The tail assembly chaperone of Bifidobacterium pseudolongum poses a mixed chemical problem. Its site sets helices bearing hydrophobic side chains beside a polar, acidic loop, so an antibody must cover greasy surface while satisfying nearby charges and backbone groups.

Target: MTAKQTATVFDQDKPKTITSCGVKVTLSPAVFDDWRIVEMIADMQDGDNTSPQLLVRFLRTLLGRDQYERAMRELEEEDGRLPVETVTGFLTGLMEGIDPNS

Starting antibody Fv: VH: QVQLVQSGAEVKKPGASVKVSCKAFGYNFLLVLIHWVRQAPGQGLEWVGWINPLNDKTRYAQKFQGRVTMTRDTSISTAYMELSRLRSDDTAVYYCARLYSIQNPFRLAYWGQGTMVTVSS VL: DIQMTQSPSSVSASVGDRVTIACQASQSISSNLNWYQQRPGKAPQLLIYKASSLHSGVPSRFSGSGSGTDFTLTINSLQPEDFATYYCQQSNRYPFTFGGGTKLEIK

All structures and outcomes here are computed rather than measured, with each edit's effect inferred from a predicted interface. Numbering runs sequentially along each chain.

## Mutant 1: heavy-chain N52S

Heavy-chain N52, in CDR-H2, only grazes target A42. The N52S variant will presumably bind more weakly than the start. Serine cannot be placed with confidence, so the contacts offer no explanation, and the start stands.

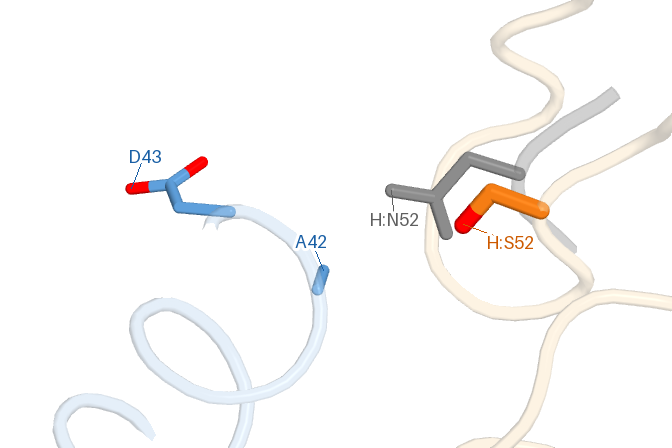
Heavy-chain N52S near target A42 and D43, with the old side chain gray, the new one orange and target residues blue. The close-ups each come from a single predicted structure, whose polar contacts are dashed; the text goes by what most predictions agree on, which may be fewer bonds.

## Mutant 2: heavy-chain Y27W

In CDR-H1, heavy-chain Y27 hydrogen-bonds through its backbone to target T6. Y27W may leave the antibody about as potent a binder as the start. The pose shifts, and tryptophan merely brushes target Q5. One aromatic ring seems able to replace another here, but the edit is not kept.

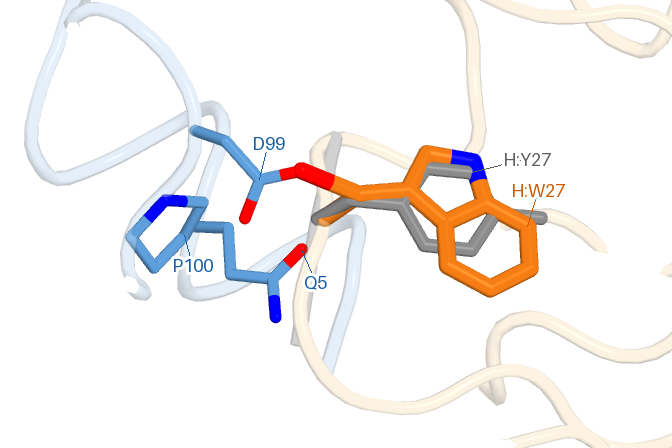
Heavy-chain Y27W near target Q5, D99 and P100, with the old binder laid onto the new pose.

## Mutant 3: heavy-chain V32Y+N52I

Heavy-chain V32, in CDR-H1, lightly touches target Q45, as heavy-chain N52 does target A42. Computationally, the antibody carrying V32Y+N52I binds better than the start and becomes the best design so far.

In a shifted pose, the isoleucine packs against target A42, while the tyrosine skims target Q45, M95 and E96. Heavy-chain L54 gains target I41, though heavy-chain L31 loses target V38, and heavy-chain F106 and light-chain Y94 lose contacts with target Q45. A nonpolar partner for alanine's methyl group plausibly helps, but neither edit can be credited alone.

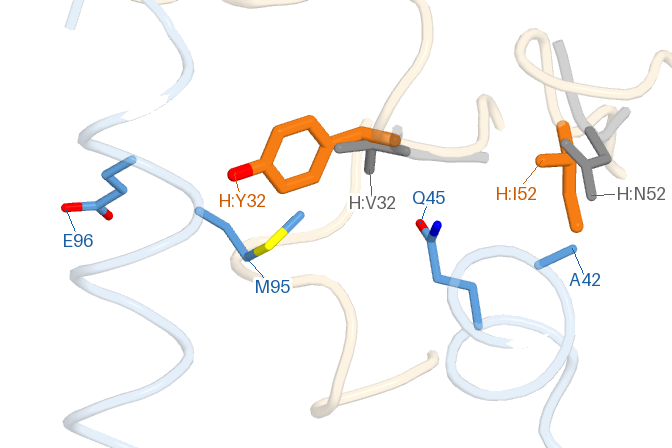
Heavy-chain V32Y+N52I near target A42, Q45, M95 and E96, with the old binder laid onto the new pose.

## Mutant 4: heavy-chain F106Y

Heavy-chain F106, in CDR-H3, now rests on target G47. With F106Y, predicted binding stays put. Tyrosine hydrogen-bonds to the backbone of target G47 and D48, while heavy-chain N28 and I102 gain packing on target P100 and F58, respectively. The new bonds may only repay the cost of displacing water. Phenylalanine stays.

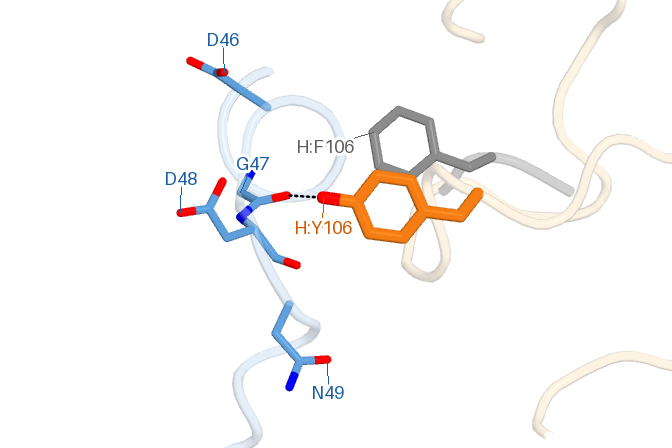
Heavy-chain F106Y beside target D46, G47, D48 and N49.

## Mutant 5: heavy-chain G26T + light-chain Y94N

Heavy-chain G26, in CDR-H1, grazes target D99 and N101, while light-chain Y94, in CDR-L3, packs against target D48. Together the edits are likely a wash. Threonine brushes target D99, asparagine skims target D46, G47 and D48, and heavy-chain L54 gains target A42. Small gains and losses may cancel, and neither edit is carried forward.

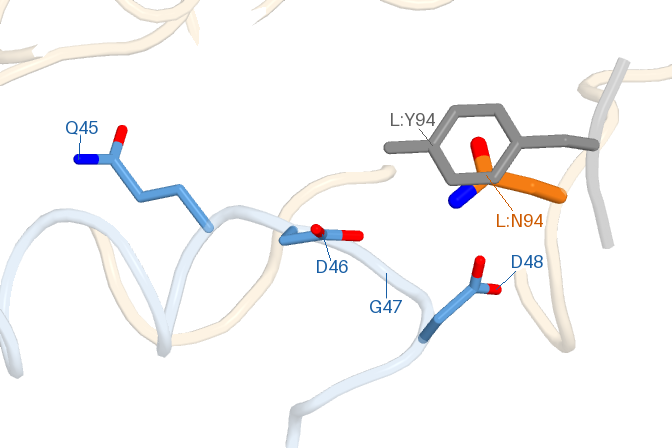
Light-chain Y94N beside target Q45, D46, G47 and D48.

## Mutant 6: heavy-chain Q103T

Heavy-chain Q103, in CDR-H3, lies against a target helix, packing on T88 and L91 and hydrogen-bonding to T92 and the T88 backbone. The Q103T variant will presumably bind on par with the best design so far.

Threonine keeps the packing but loses both bonds. Heavy-chain S101 now bonds to target T92 and heavy-chain P105 meets target D46 and T50, which may compensate. Glutamine is retained.

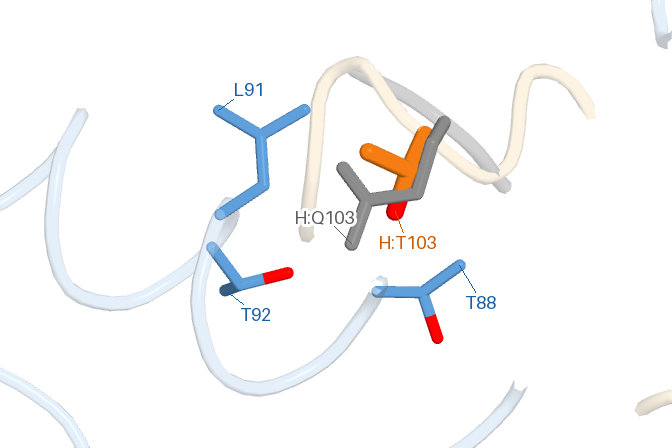
Heavy-chain Q103T with target T88, L91 and T92.

## Mutant 7: heavy-chain N104P

Heavy-chain N104, in CDR-H3, has no lasting contact with the target. N104P may render the antibody a more potent binder than the best design so far, and it is carried forward.

Proline packs against target loop residues N49 and T50. Heavy-chain F106 regains its packing on target Q45 and light-chain Y94 its bond to that residue's backbone, while heavy-chain L99 loses its contact there. Proline's ring probably both adds surface and holds CDR-H3 in a suitable shape.

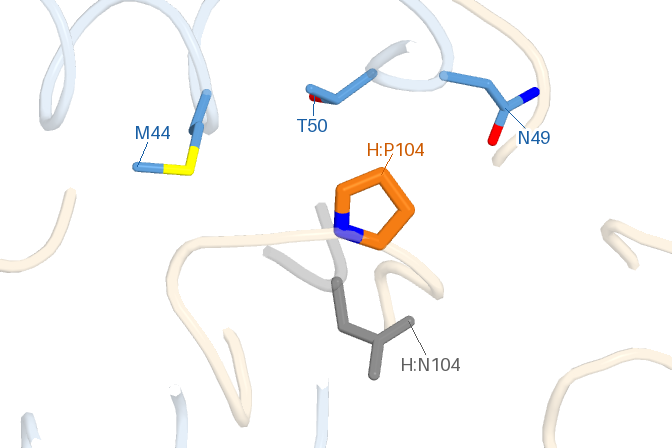
Heavy-chain N104P with target M44, N49 and T50.

## Mutant 8: heavy-chain L31Y

Heavy-chain L31, in CDR-H1, sits against target V9 and M95, and its backbone bonds to target Q45. Computationally, the L31Y antibody binds less well than the best design so far, so leucine stays.

Tyrosine keeps the bond and target M95 but trades target V9 for F32 and I41, while heavy-chain Y100 and S101 gain target T92. Added contacts need not help: the larger ring and its hydroxyl may fit this hydrophobic patch poorly.

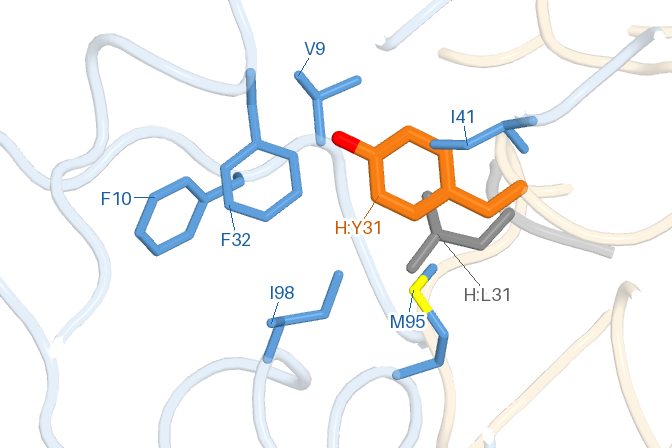
Heavy-chain L31Y among target V9, F10, F32, I41, M95 and I98.

## Mutant 9: heavy-chain Q103L

Heavy-chain Q103 still packs against target T88 and L91 and bonds to target T88 and T92. Under Q103L, predicted binding goes down, and the edit is dropped. Leucine keeps the packing and reaches target M44, but the pose shifts, with heavy-chain F106 meeting target G47. Threonine also loses the hydrogen bonds without a penalty, so leucine's branched bulk is the likelier problem.

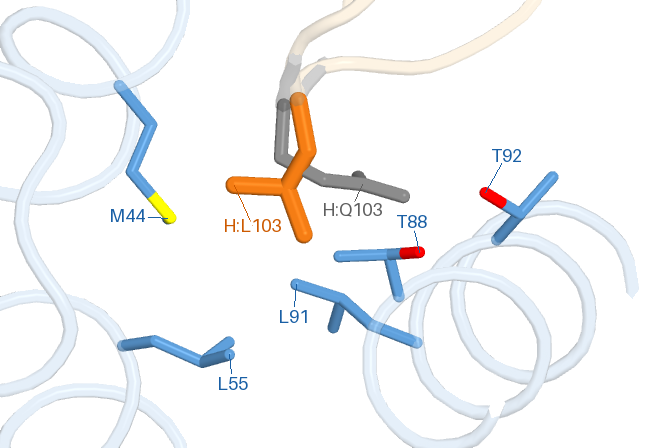
Heavy-chain Q103L among target M44, L55, T88, L91 and T92.

## Mutant 10: light-chain N92L

Light-chain N92, in CDR-L3, hydrogen-bonds to target N49 through both backbone and side chain. N92L is likely a wash in predicted binding. Leucine makes no stable contact, suggesting that these bonds are worth little more than bonds to water. The edit is not kept.

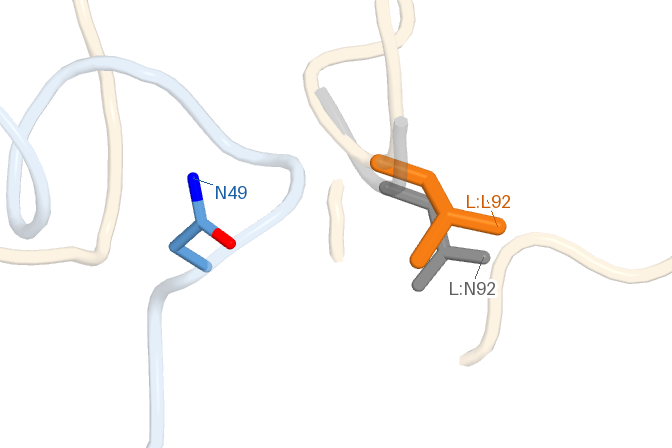
Light-chain N92L near target N49.

## Mutant 11: heavy-chain Y27L

Heavy-chain Y27 now only brushes target D99. The Y27L variant is expected to bind more weakly than the best design so far, so tyrosine remains.

The pose shifts, leucine grazes target P100 and N101, and heavy-chain L99 and F106 pick up target Q45 and G47, respectively. These contacts do not explain the loss. Since tryptophan is tolerated in the starting design, an aromatic ring may support the shape of CDR-H1.

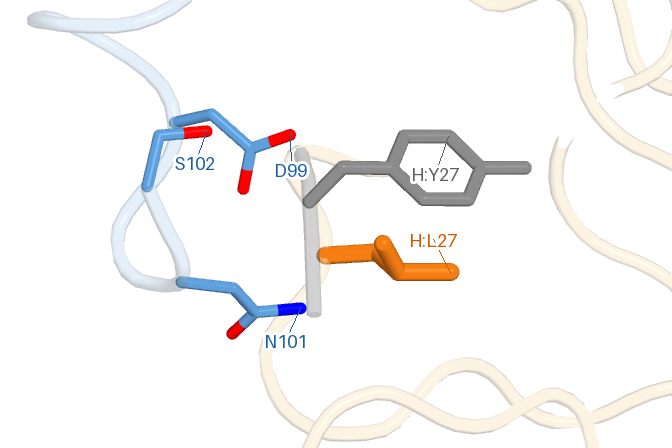
Heavy-chain Y27L near target D99, N101 and S102.

## Mutant 12: heavy-chain I102L

Heavy-chain I102, in CDR-H3, nestles among target M44, Q45, F58 and M95. Computationally, I102L compares unfavorably with the best design so far and is set aside. Leucine loses target F58 but keeps the rest. The two side chains are isomers, so this pocket appears sensitive to where the chain branches.

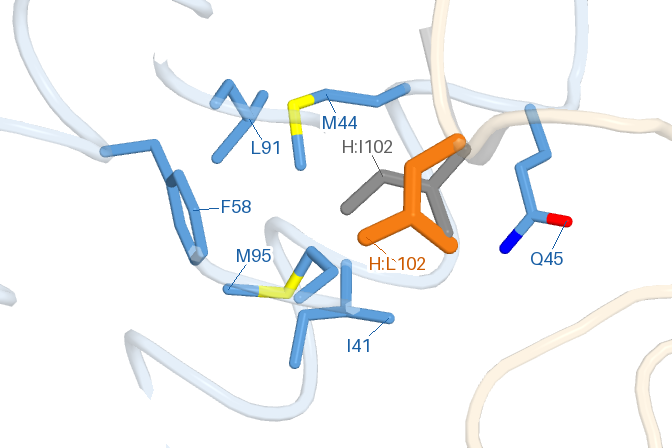
Heavy-chain I102L among target I41, M44, Q45, F58, L91 and M95.

## Mutant 13: heavy-chain Q103P

Proline replaces heavy-chain Q103, with its packing and hydrogen bonds along target T88, L91 and T92. Predicted binding holds steady, and glutamine stays.

In a shifted pose, proline keeps the packing on target T88 and L91. Heavy-chain N28 gains a backbone bond to target D99, and heavy-chain L31 and S101 meet target F10 and T92, respectively. As with threonine, a compact residue seems able to do without glutamine's bonds, perhaps helped by its neighbors.

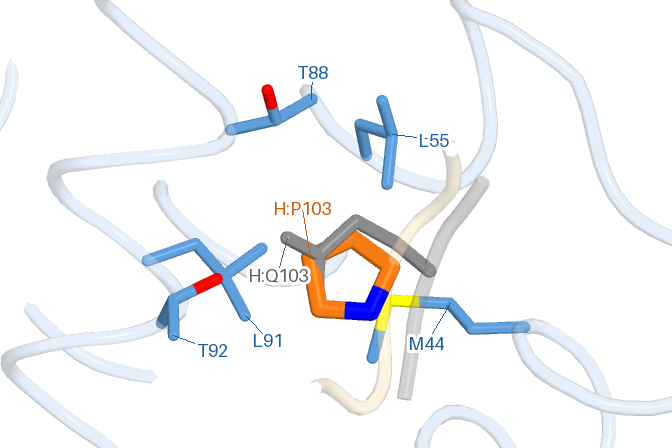
Heavy-chain Q103P among target M44, L55, T88, L91 and T92.

## Mutant 14: heavy-chain N28F+R59L

Heavy-chain N28, in CDR-H1, hydrogen-bonds to the backbone of target V9, and heavy-chain R59, in CDR-H2, forms a salt bridge with target D46. N28F+R59L is predicted to be a large setback and is discarded.

Phenylalanine packs against target V9 and F10 without the bond, and leucine finds no steady partner. New contacts from heavy-chain Y100 and I102 and light-chain N32 do not make up the difference. Removing a positive charge beside the acidic loop is plausibly costly, but either edit could be responsible.

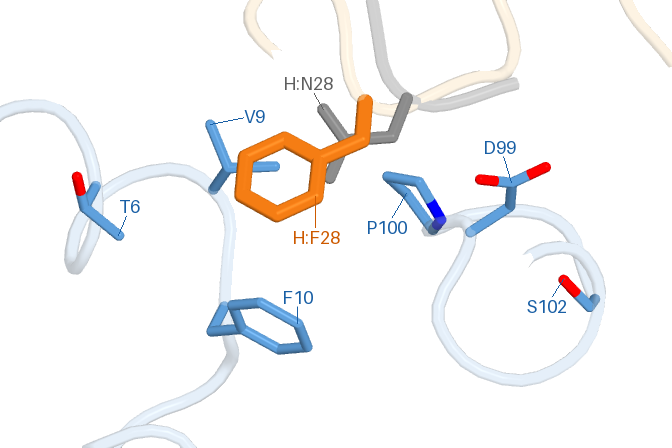
Heavy-chain N28F near target T6, V9, F10, D99, P100 and S102.

## Mutant 15: heavy-chain L33A

Heavy-chain L33, in CDR-H1, packs against target Q45 and bonds to it through its backbone. The L33A variant is expected to bind more strongly than the best design so far, and it is kept.

Alanine retains the bond and gives up the packing. Heavy-chain I102 now forms a backbone-to-backbone hydrogen bond with target Q45, and heavy-chain S101 rests on target T92. The smaller side chain probably lets the target settle against CDR-H3.

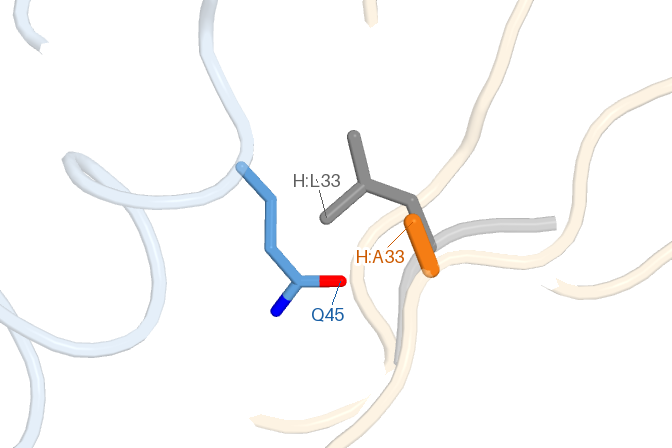
Heavy-chain L33A beside target Q45.

## Mutant 16: heavy-chain A33N

Heavy-chain A33 holds target Q45 through a backbone hydrogen bond alone. A33N may render the antibody a less potent binder in the model than the best design so far, so alanine stays.

Asparagine adds packing on target Q45 and a bond to its backbone. However, heavy-chain I102 loses its own bond there while gaining target F58, and heavy-chain N28 and L31 lose target P100 and I98, respectively. Like leucine, asparagine appears to crowd this spot.

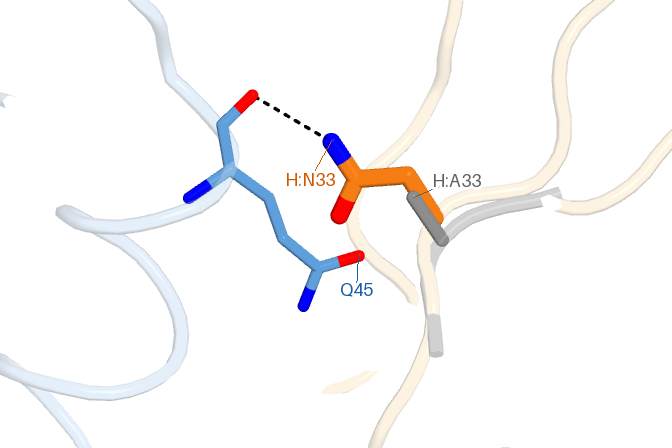
Heavy-chain A33N beside target Q45.

## What this target wants

The best design overall is mutant 15, carrying heavy-chain V32Y+L33A+N52I+N104P. It is predicted to bind far better than the start, with a confidently modelled interface.

Final design: VH: QVQLVQSGAEVKKPGASVKVSCKAFGYNFLLYAIHWVRQAPGQGLEWVGWIIPLNDKTRYAQKFQGRVTMTRDTSISTAYMELSRLRSDDTAVYYCARLYSIQPPFRLAYWGQGTMVTVSS VL: DIQMTQSPSSVSASVGDRVTIACQASQSISSNLNWYQQRPGKAPQLLIYKASSLHSGVPSRFSGSGSGTDFTLTINSLQPEDFATYYCQQSNRYPFTFGGGTKLEIK

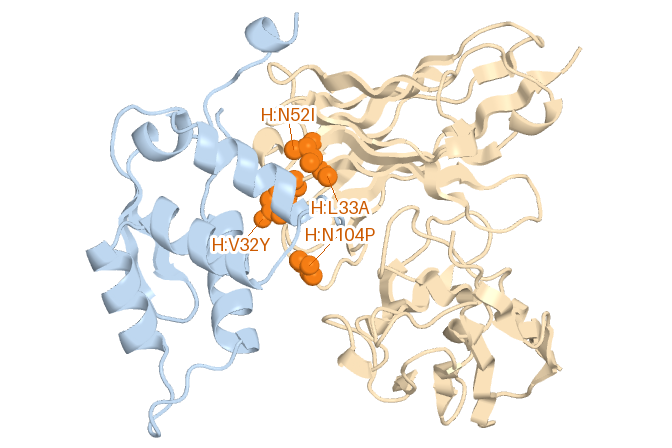
The whole final complex, with the target pale blue, the binder pale orange and side chains that differ from the start as orange spheres.

The predictions favor an interface centered on target Q45, held by the backbones of heavy-chain L31, A33 and I102 and flanked by heavy-chain F106 and light-chain Y94. In the heavy chain, they favor a small residue at 33, leucine at 31 against target V9, M95 and I98, isoleucine at 102 against target M44 and M95, and proline at 104 against target T50. Heavy-chain Y32 and I52 are supported as a pair.

The favored design also meets target D46 and D48 with positive charge from heavy-chain K57 and R59, and the target V9 backbone with heavy-chain N28. Heavy-chain position 103 accepts glutamine, threonine or proline.

The heavy-chain changes to avoid are added bulk at 31 or 33, leucine at 27, 102 or 103, serine at 52 and, above all, the paired hydrophobic replacement of N28 and R59. Across these mutants, the predictions reward side chains that fit more reliably than they reward extra contacts.